# Mutating a minibinder against a PAR14-like RRM protein

The target is the PAR14-like first RRM domain-containing protein from Sinocyclocheilus anshuiensis.

Target sequence, possibly a single domain of the protein: MDEYYPIIVEGDWGPEHAKSVKNKLQIYFQSKKKSQGGDCVVQYNDGSRSATILFKTPDIQDSVLSKAEHIITTDNQKIKLKVYKPSDAEEQ

Starting binder sequence: MSEEKRREATKQITEITRDTLKVVGDEIEDELKRYIREGGKSSERDLIRRVREVLIIYLIRLIRFIIQVLRENQ

Predicted starting complex, target first:
């Protein structure tokens, strides 16, 4: 399996609209301008308030993590995203 | 494919198309702003090339995304 560079993304989106949120996360994080990201795969389990975004390089992973604020819009509502490495989740 | 699954796939494809085109528009606007800000230091040919690259990249991404949505709703 090729190596991927994950981030964990959390947001207060509604669980009933999971497929819309997954697609919006994909479009957001693949956009270098909006998220400082790039080509990626979104892993999301329905009902969860978190997703994993798999980037192709560590430079892109670091770039996304360095951006101070991430926001997506769904159902005319702005949702602020919390992003971090999986290793950082274990410190708490 | 059931009618419910066709309706859901159509909804998703409509959403990803609209969202992708919004991003494309924003990126082209940035290329135009950059061209104006540079005051002609870059050629119009360079601007057109950069705009073409944005369009091609996002067309490929959108087509792949549509295929993925159709497969997920079988």
């Amino acid at each position: 399996m090729d190596e991927y560079y994950p981030i964990i993304v959390e947001g207060d989106w509604g669980p009933e609209h999971a497929k819309s949120v997954k697609n919006k996360l994909q479009i957001y994080f693949q956009s270098k301008k909006k998220s400082q990201g790039g080509d990626c795969v979104v892993q999301y389990n329905d009902g969860s308030r978190s997703a994993t975004i798999l980037f192709k390089t560590p430079d892109i992973q670091d770039s996304v993590l360095s951006k101070a604020e991430h926001i997506i819009t769904t159902d005319n509502q702005k949702i602020k995203l919390k992003v971090y490495k999986p290793s950082d989740a274990e410190e708490q | 494919m059931s009618e419910e699954k066709r309706r859901e796939a159509t909804k998703q494809i409509t959403e990803i198309t609209r969202d992708t085109l919004k991003v494309v528009g924003d990126e082209i606007e940035d290329e135009l702003k950059r061209y104006i800000r540079e005051g002609g230091k870059s050629s119009e040919r360079d601007l057109i090339r950069r705009v073409r690259e944005v369009l091609i990249i996002y067309l490929i991404r959108l087509i792949r995304f549509i295929i993925q949505v159709l497969r997920e709703n079988q």

All the structures and binding outcomes we discuss are computational predictions, and none has been measured.

Step 1. We begin with isoleucine in place of Thr20, on the binder's first helix, and the mutation is predicted to be deleterious. The threonine only grazes the target's Ile27. Isoleucine would seem a natural partner for that residue, but the variant cannot be placed confidently on the target, so the contacts leave the loss unexplained. The starting design remains our parent sequence, the one we build on.

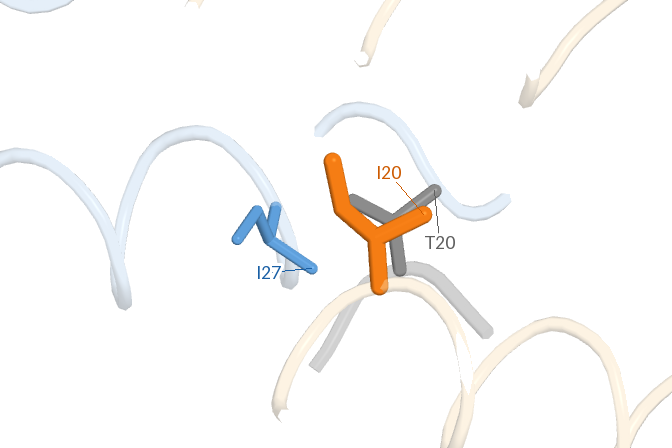
Isoleucine in place of Thr20 beside target Ile27, with the old side chain in gray, the new one in orange and the target in blue. Each close-up shows one of several predicted models, with close polar atoms joined by dashes; the discussion ignores those that don't recur across predictions.

Step 2. Next come asparagine in place of Gln12, threonine in place of Ile16 and lysine in place of Glu72, for a large predicted loss. On the first helix, Gln12 hydrogen-bonds to target Asn23, and Ile16 rests against target Asn23 and Ile27. On the second, Glu72 forms a salt bridge with target Lys22. No reliable binding geometry emerges. Reversing that charge could hurt, but we cannot separate the three effects, and we discard the set.

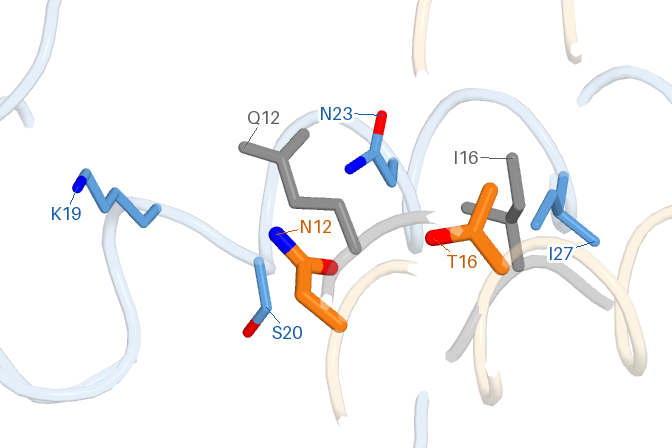
Threonine in place of Ile16 and asparagine in place of Gln12, with target Lys19, Ser20, Asn23 and Ile27.

Step 3. Tyrosine in place of Glu27 is predicted to be deleterious. This first-helix glutamate lies against the target's Lys33. Removing a negative charge near a lysine may be the cost, although the variant's placement is too uncertain to tell. We keep the glutamate.

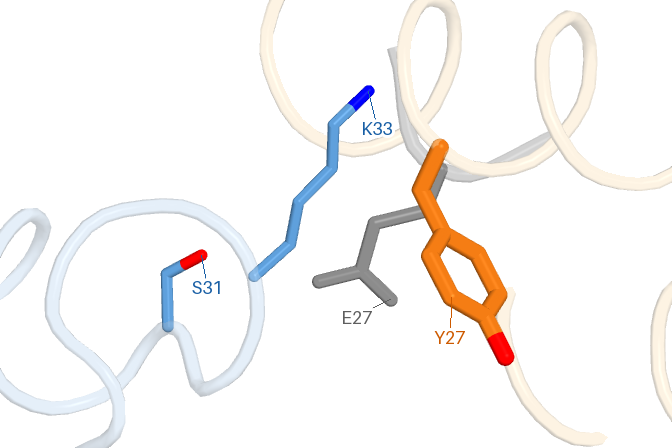
Tyrosine in place of Glu27, overlaid on the parent's pose, with target Ser31 and Lys33.

Step 4. Now we take glutamine in place of Glu15, glutamate in place of Asp19 and lysine in place of Phe65. The predicted loss is large. In the parent, Glu15 brushes target Ser20 and Asp19 pairs with target Lys24, while Phe65, on the second helix, covers target Asn23, Gln26 and Ile27. A charge may be unwelcome on that uncharged patch, but with three mutations and no dependable complex, this is only an inference.

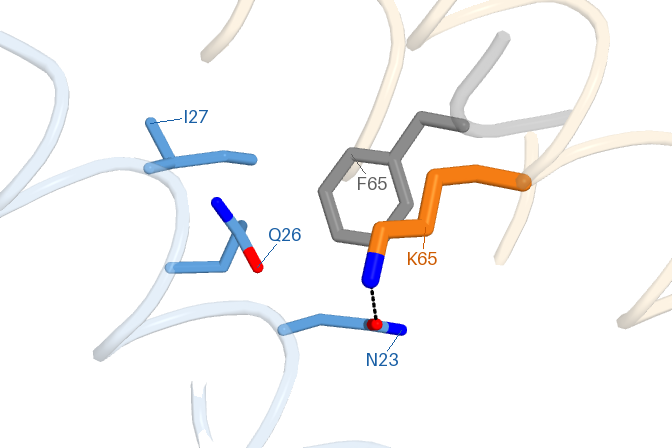
Lysine in place of Phe65, facing target Asn23, Gln26 and Ile27.

Step 5. Alanine in place of Gln12, on its own, is predicted to be strongly deleterious. The glutamine leans on target Lys19 as well as hydrogen-bonding to target Asn23. Alanine has neither the reach nor the amide, and the variant finds no convincing position. This suggests that Gln12 helps anchor the first helix, and we retain it.

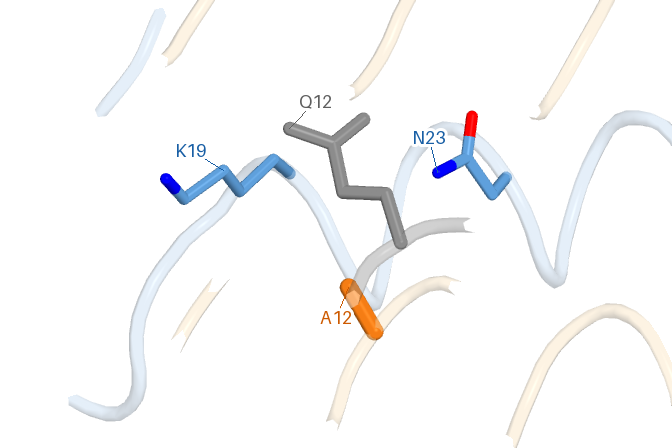
Alanine in place of Gln12, with target Lys19 and Asn23.

Step 6. With asparagine in place of Arg61, we get a predicted loss. From the second helix, the arginine lies along target Gln30, hydrogen-bonds to its backbone and makes a salt bridge with target Asp39. We have no trustworthy geometry for the variant, but a short, neutral side chain probably cannot do all those jobs. The arginine stays.

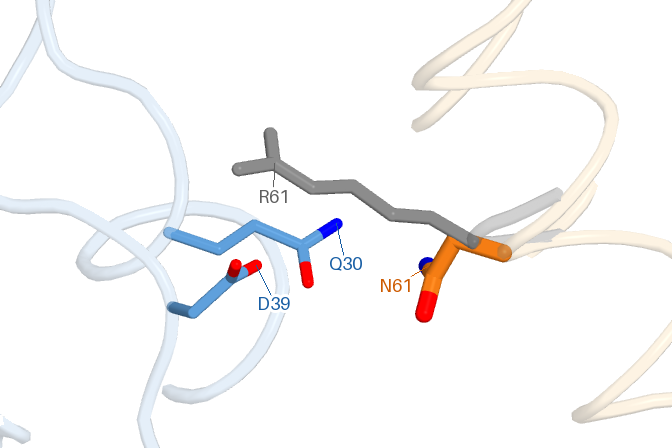
Asparagine in place of Arg61, overlaid on the parent's pose, with target Gln30 and Asp39.

Step 7. Arginine in place of Gln12, tyrosine in place of Ile16 and proline in place of Glu72 are together predicted to be deleterious. The original residues meet the target's Lys19, Lys22, Asn23 and Ile27, and where their replacements sit is uncertain. Arginine brings positive charge toward the lysines, tyrosine adds bulk, and proline removes an acid and can disrupt a helix. Any of these might contribute, and we keep none.

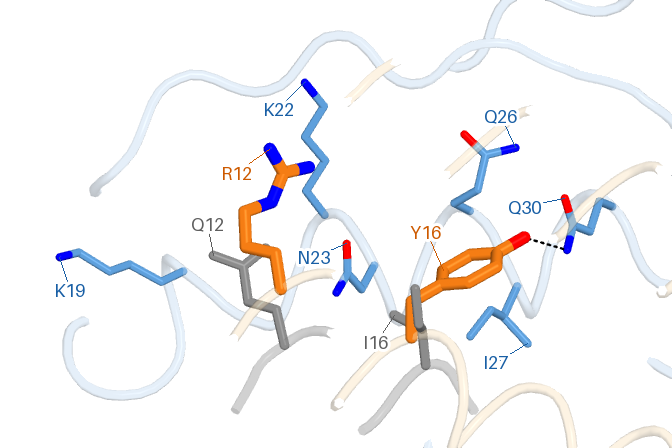
Tyrosine in place of Ile16 and arginine in place of Gln12, with target Lys19, Lys22, Asn23, Gln26, Ile27 and Gln30.

Step 8. Methionine in place of Phe65 gives a large predicted gain. It preserves the packing against target Gln26 and Ile27 but gives up that against Asn23, and elsewhere the binder's Glu27 stops resting on target Lys33. So the contacts alone do not explain the gain. Perhaps a flexible hydrophobic chain fits the surface of this target helix better than a rigid ring. The Met65 variant becomes the parent sequence.

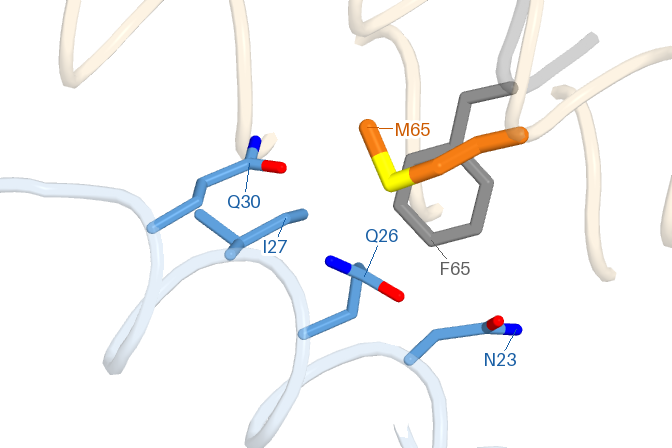
Methionine in place of Phe65, with target Asn23, Gln26, Ile27 and Gln30.

Step 9. We try glutamate in place of Val23, tyrosine in place of Asp26 and asparagine in place of Met65, and see a large predicted loss. On the first helix, Val23 only skims the target, whereas Glu23 makes a salt bridge with its Lys34. The binder's Glu27 gains another with target Lys33, and Tyr26, like the aspartate, makes little contact. Asn65, however, keeps target Gln26 and loses Ile27. New salt bridges do not rescue this combination, possibly because the hydrophobic contact matters more.

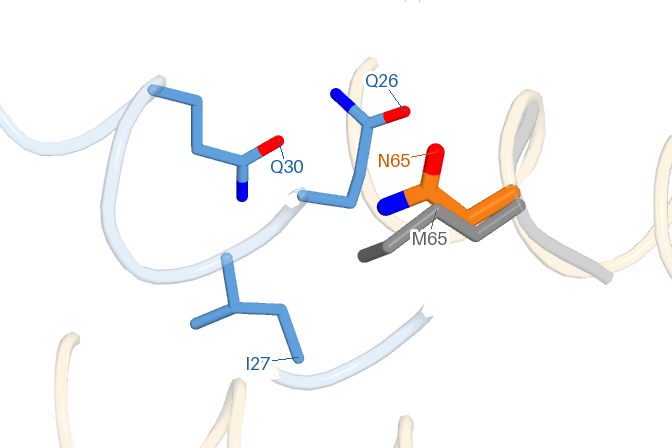
Asparagine in place of Met65, with target Gln26, Ile27 and Gln30.

Step 10. Tyrosine in place of Thr20 is predicted to be strongly deleterious. Where threonine hardly reaches target Ile27, tyrosine presses against it and hydrogen-bonds to target Gln30. The binder's Glu15 also gains a hydrogen bond to target Ser20. These added contacts do not account for the loss, though the ring may be too bulky for a comfortable fit. We stay with the parent sequence.

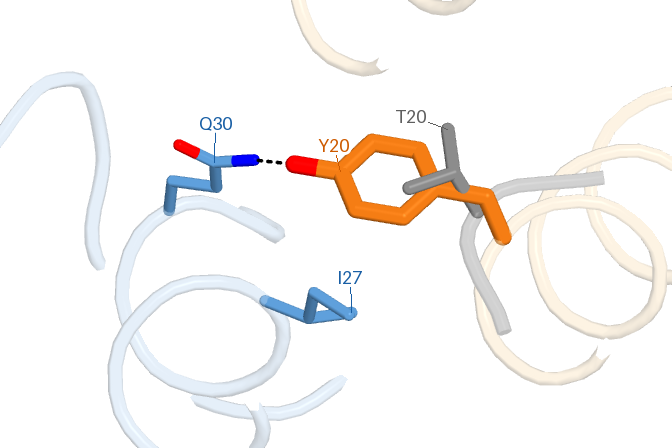
Tyrosine in place of Thr20, beside target Ile27 and Gln30.

Step 11. Here we have tryptophan in place of Glu8, serine in place of Gln12 and glutamine in place of Asp19, all on the first helix. The result is a large predicted loss, with no well-defined complex. Glu8 only grazes target Lys19, but Asp19 pairs with target Lys24 and now also lies against target Ile27. Neutralizing it could be costly, as could shortening Gln12, given what we saw with alanine.

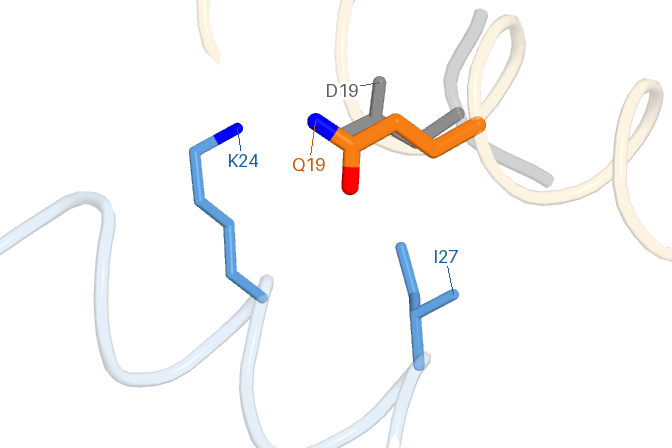
Glutamine in place of Asp19, with target Lys24 and Ile27.

Step 12. Serine in place of Glu15, tyrosine in place of Ile16 and serine in place of Met65 bring a large predicted loss. Glu15 has only a glancing contact with target Ser20, while Ile16 sits against target Asn23 and Met65 against target Gln26 and Ile27. The variant's position is unresolved. Tyrosine may crowd one spot while Ser65 leaves the other underfilled, and we drop all three mutations.

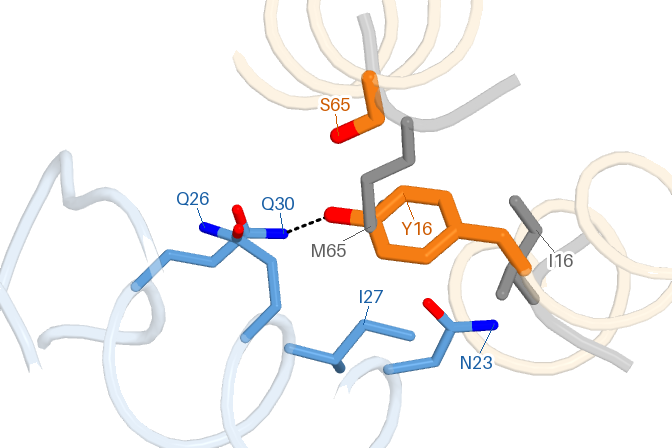
Tyrosine in place of Ile16 and serine in place of Met65, with target Asn23, Gln26, Ile27 and Gln30.

Step 13. We combine leucine in place of Glu15, glutamine in place of Asp19 and lysine in place of Glu72, which is predicted to be strongly deleterious. Three acids disappear, including the salt-bridge partners of target Lys24 and Lys22, and no credible binding mode remains. The likely lesson is that this lysine-rich surface prefers a negatively charged partner, although no single mutation can be blamed.

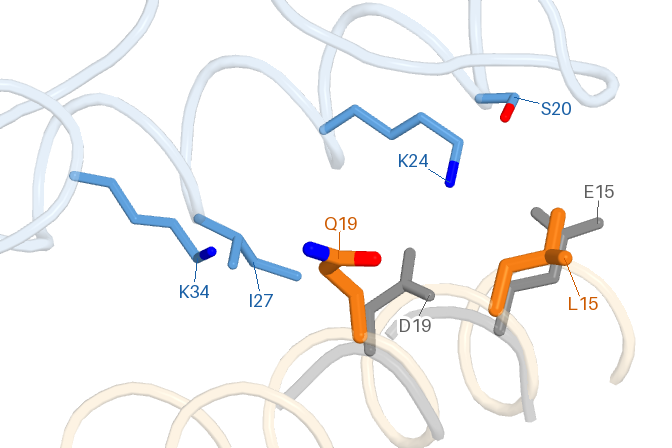
Glutamine in place of Asp19 and leucine in place of Glu15, overlaid on the parent's pose, with target Ser20, Lys24, Ile27 and Lys34.

Step 14. For threonine in place of Arg61, the predicted loss is large. Like asparagine earlier, threonine lacks the length and charge with which arginine engages target Gln30 and Asp39, and again the binder cannot be placed reliably. Two single mutations now point to the importance of this arginine. The parent sequence is unchanged.

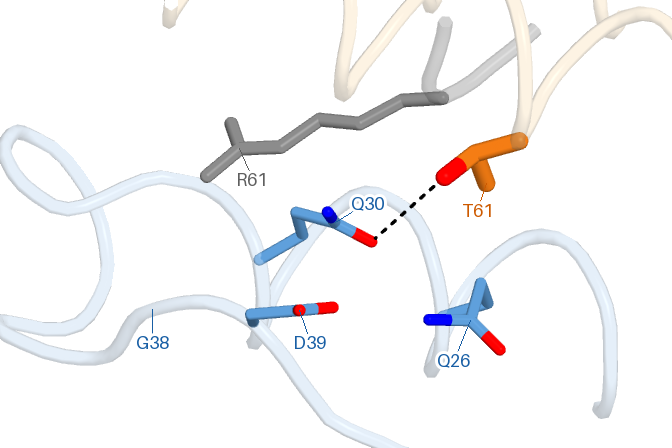
Threonine in place of Arg61, with target Gln26, Gln30, Gly38 and Asp39.

Step 15. Isoleucine in place of Thr20, serine in place of Gly40 and serine in place of Tyr58 are together predicted to be beneficial. Ile20 settles against target Ile27, a hydrophobic match. Position 40, in the binder's loop, has no lasting target contact before or after, and Ser58, on the second helix, gives up the tyrosine's light touch on target Gln30 and Ser31. Meanwhile, the binder's Glu15 gains a hydrogen bond to target Ser20 and a salt bridge with target Lys24. Remember that Ile20 alone gives a predicted loss in the starting design, so either its effect depends on context or the serines supply the gain. All three enter the parent sequence.

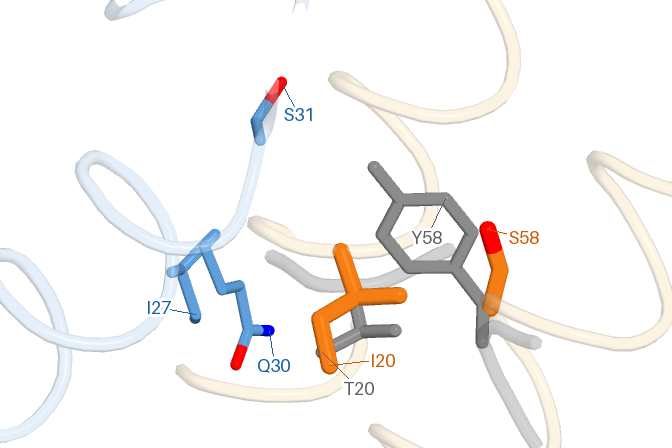
Isoleucine in place of Thr20 and serine in place of Tyr58, with target Ile27, Gln30 and Ser31.

Step 16. With glutamine in place of Ile20, arginine in place of Glu53 and leucine in place of Met65, we see a predicted loss. Gln20 merely brushes target Ile27 and Gln30, and position 53, on the second helix, has no stable contact either way. Leu65 holds target Gln26 and Ile27 but misses Asn23, which methionine reaches in this parent. Looser packing at positions 20 and 65 may be responsible, even though the binder's Ile16 picks up target Ile27. We set these mutations aside.

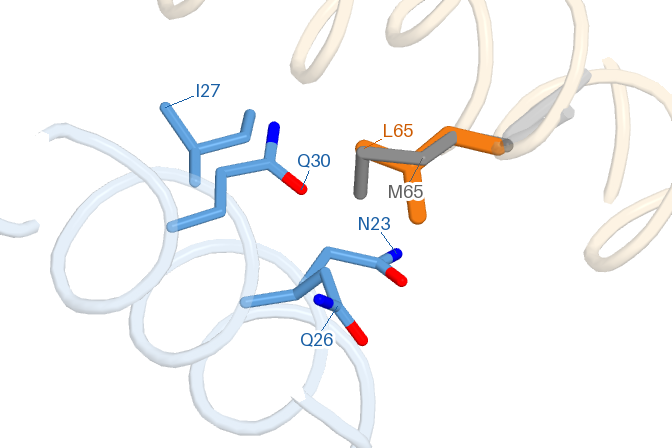
Leucine in place of Met65, with target Asn23, Gln26, Ile27 and Gln30.

Step 17. Tryptophan in place of Met65 is predicted to be strongly deleterious. Methionine nestles against target Asn23, Gln26 and Ile27, whereas the tryptophan variant has no clear docking position. Both aromatic residues tried here fare much worse than methionine, which suggests that shape and flexibility matter beyond hydrophobicity. We keep Met65.

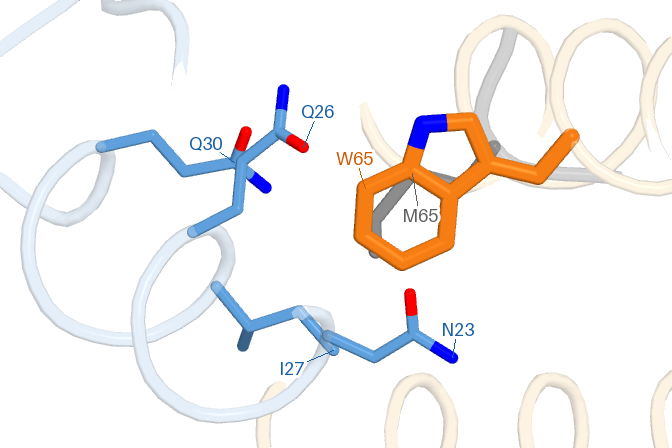
Tryptophan in place of Met65, facing target Asn23, Gln26, Ile27 and Gln30.

Step 18. Leucine in place of Asp30 is predicted to be neutral. Either side chain, late in the first helix, rests against target Lys33. The aspartate makes no salt bridge in this parent, which may be why its charge is dispensable. With no predicted gain, the mutation is not carried forward.

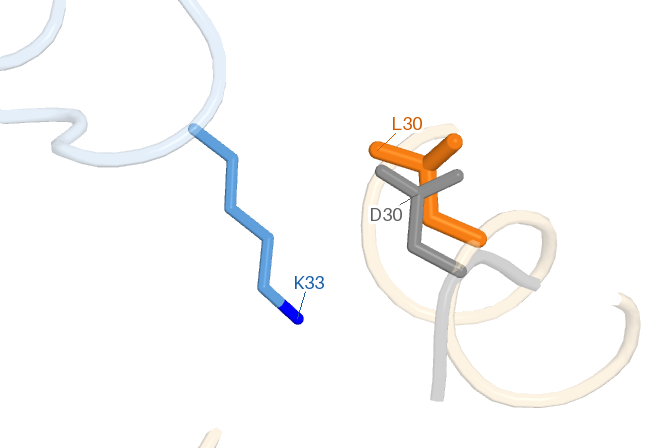
Leucine in place of Asp30, beside target Lys33.

Step 19. Aspartate in place of Glu8, aspartate in place of Glu27 and leucine in place of Glu31 leave predicted binding essentially unchanged. The shorter Asp8 loses a faint contact with target Lys19, and Asp27 only skims target Lys33, on which the glutamate rests. Position 31 has no persistent contact in either form. These first-helix positions appear peripheral, though both aspartates do preserve the charge. The parent sequence stands.

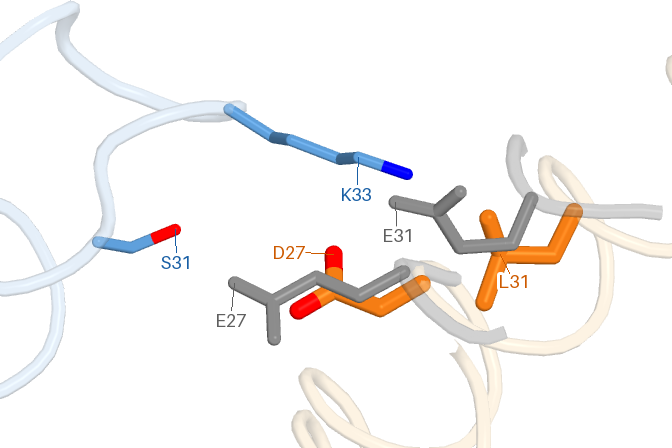
Aspartate in place of Glu27 and leucine in place of Glu31, with target Ser31 and Lys33.

Our best design overall is therefore the one from step 15, carrying Ile20, Ser40, Ser58 and Met65. It represents a large predicted gain over the start, with moderate confidence in the modelled interface.

Final binder sequence: MSEEKRREATKQITEITRDILKVVGDEIEDELKRYIREGSKSSERDLIRRVREVLIISLIRLIRMIIQVLRENQ

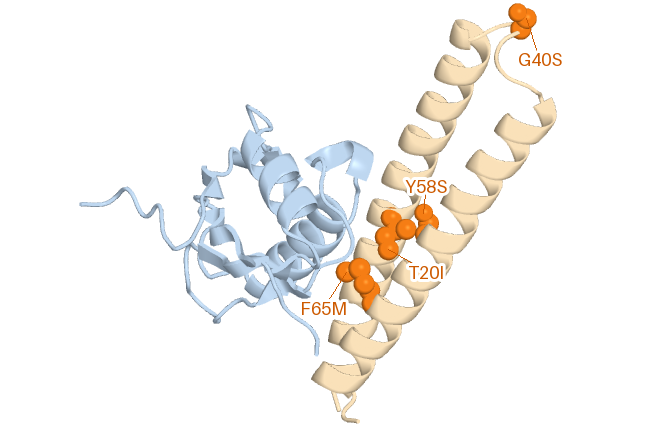
The whole final complex, with the target in pale blue, the binder in pale orange and the side chains that differ from the start as orange spheres.

So what does this target want from a binder? The predictions favor medium-sized hydrophobic side chains over its Asn23, Gln26 and Ile27. Methionine at binder position 65 has the clearest support. Isoleucines at 16 and 20 complete the patch, although Ile20 is favored only in combination with other mutations.

Around that patch, the predictions favor glutamine at 12, to hydrogen-bond with target Asn23, and arginine at 61, to reach the backbone of target Gln30 and the charge of Asp39. Acids meet the target's lysines: binder Glu15 and Asp19 pair with Lys24, Asp26 with Lys34, and Glu72 with Lys22, though none of these acids is tested alone. At the edge, binder positions 8, 30 and 31 tolerate some change, and 27 seems to prefer an acid.

The predictions argue against aromatic rings at 65, tyrosine at 20 or 27, and short side chains at 12 or 61. Less directly, they also disfavor polar residues at 65 and removing the acids that pair with the target's lysines.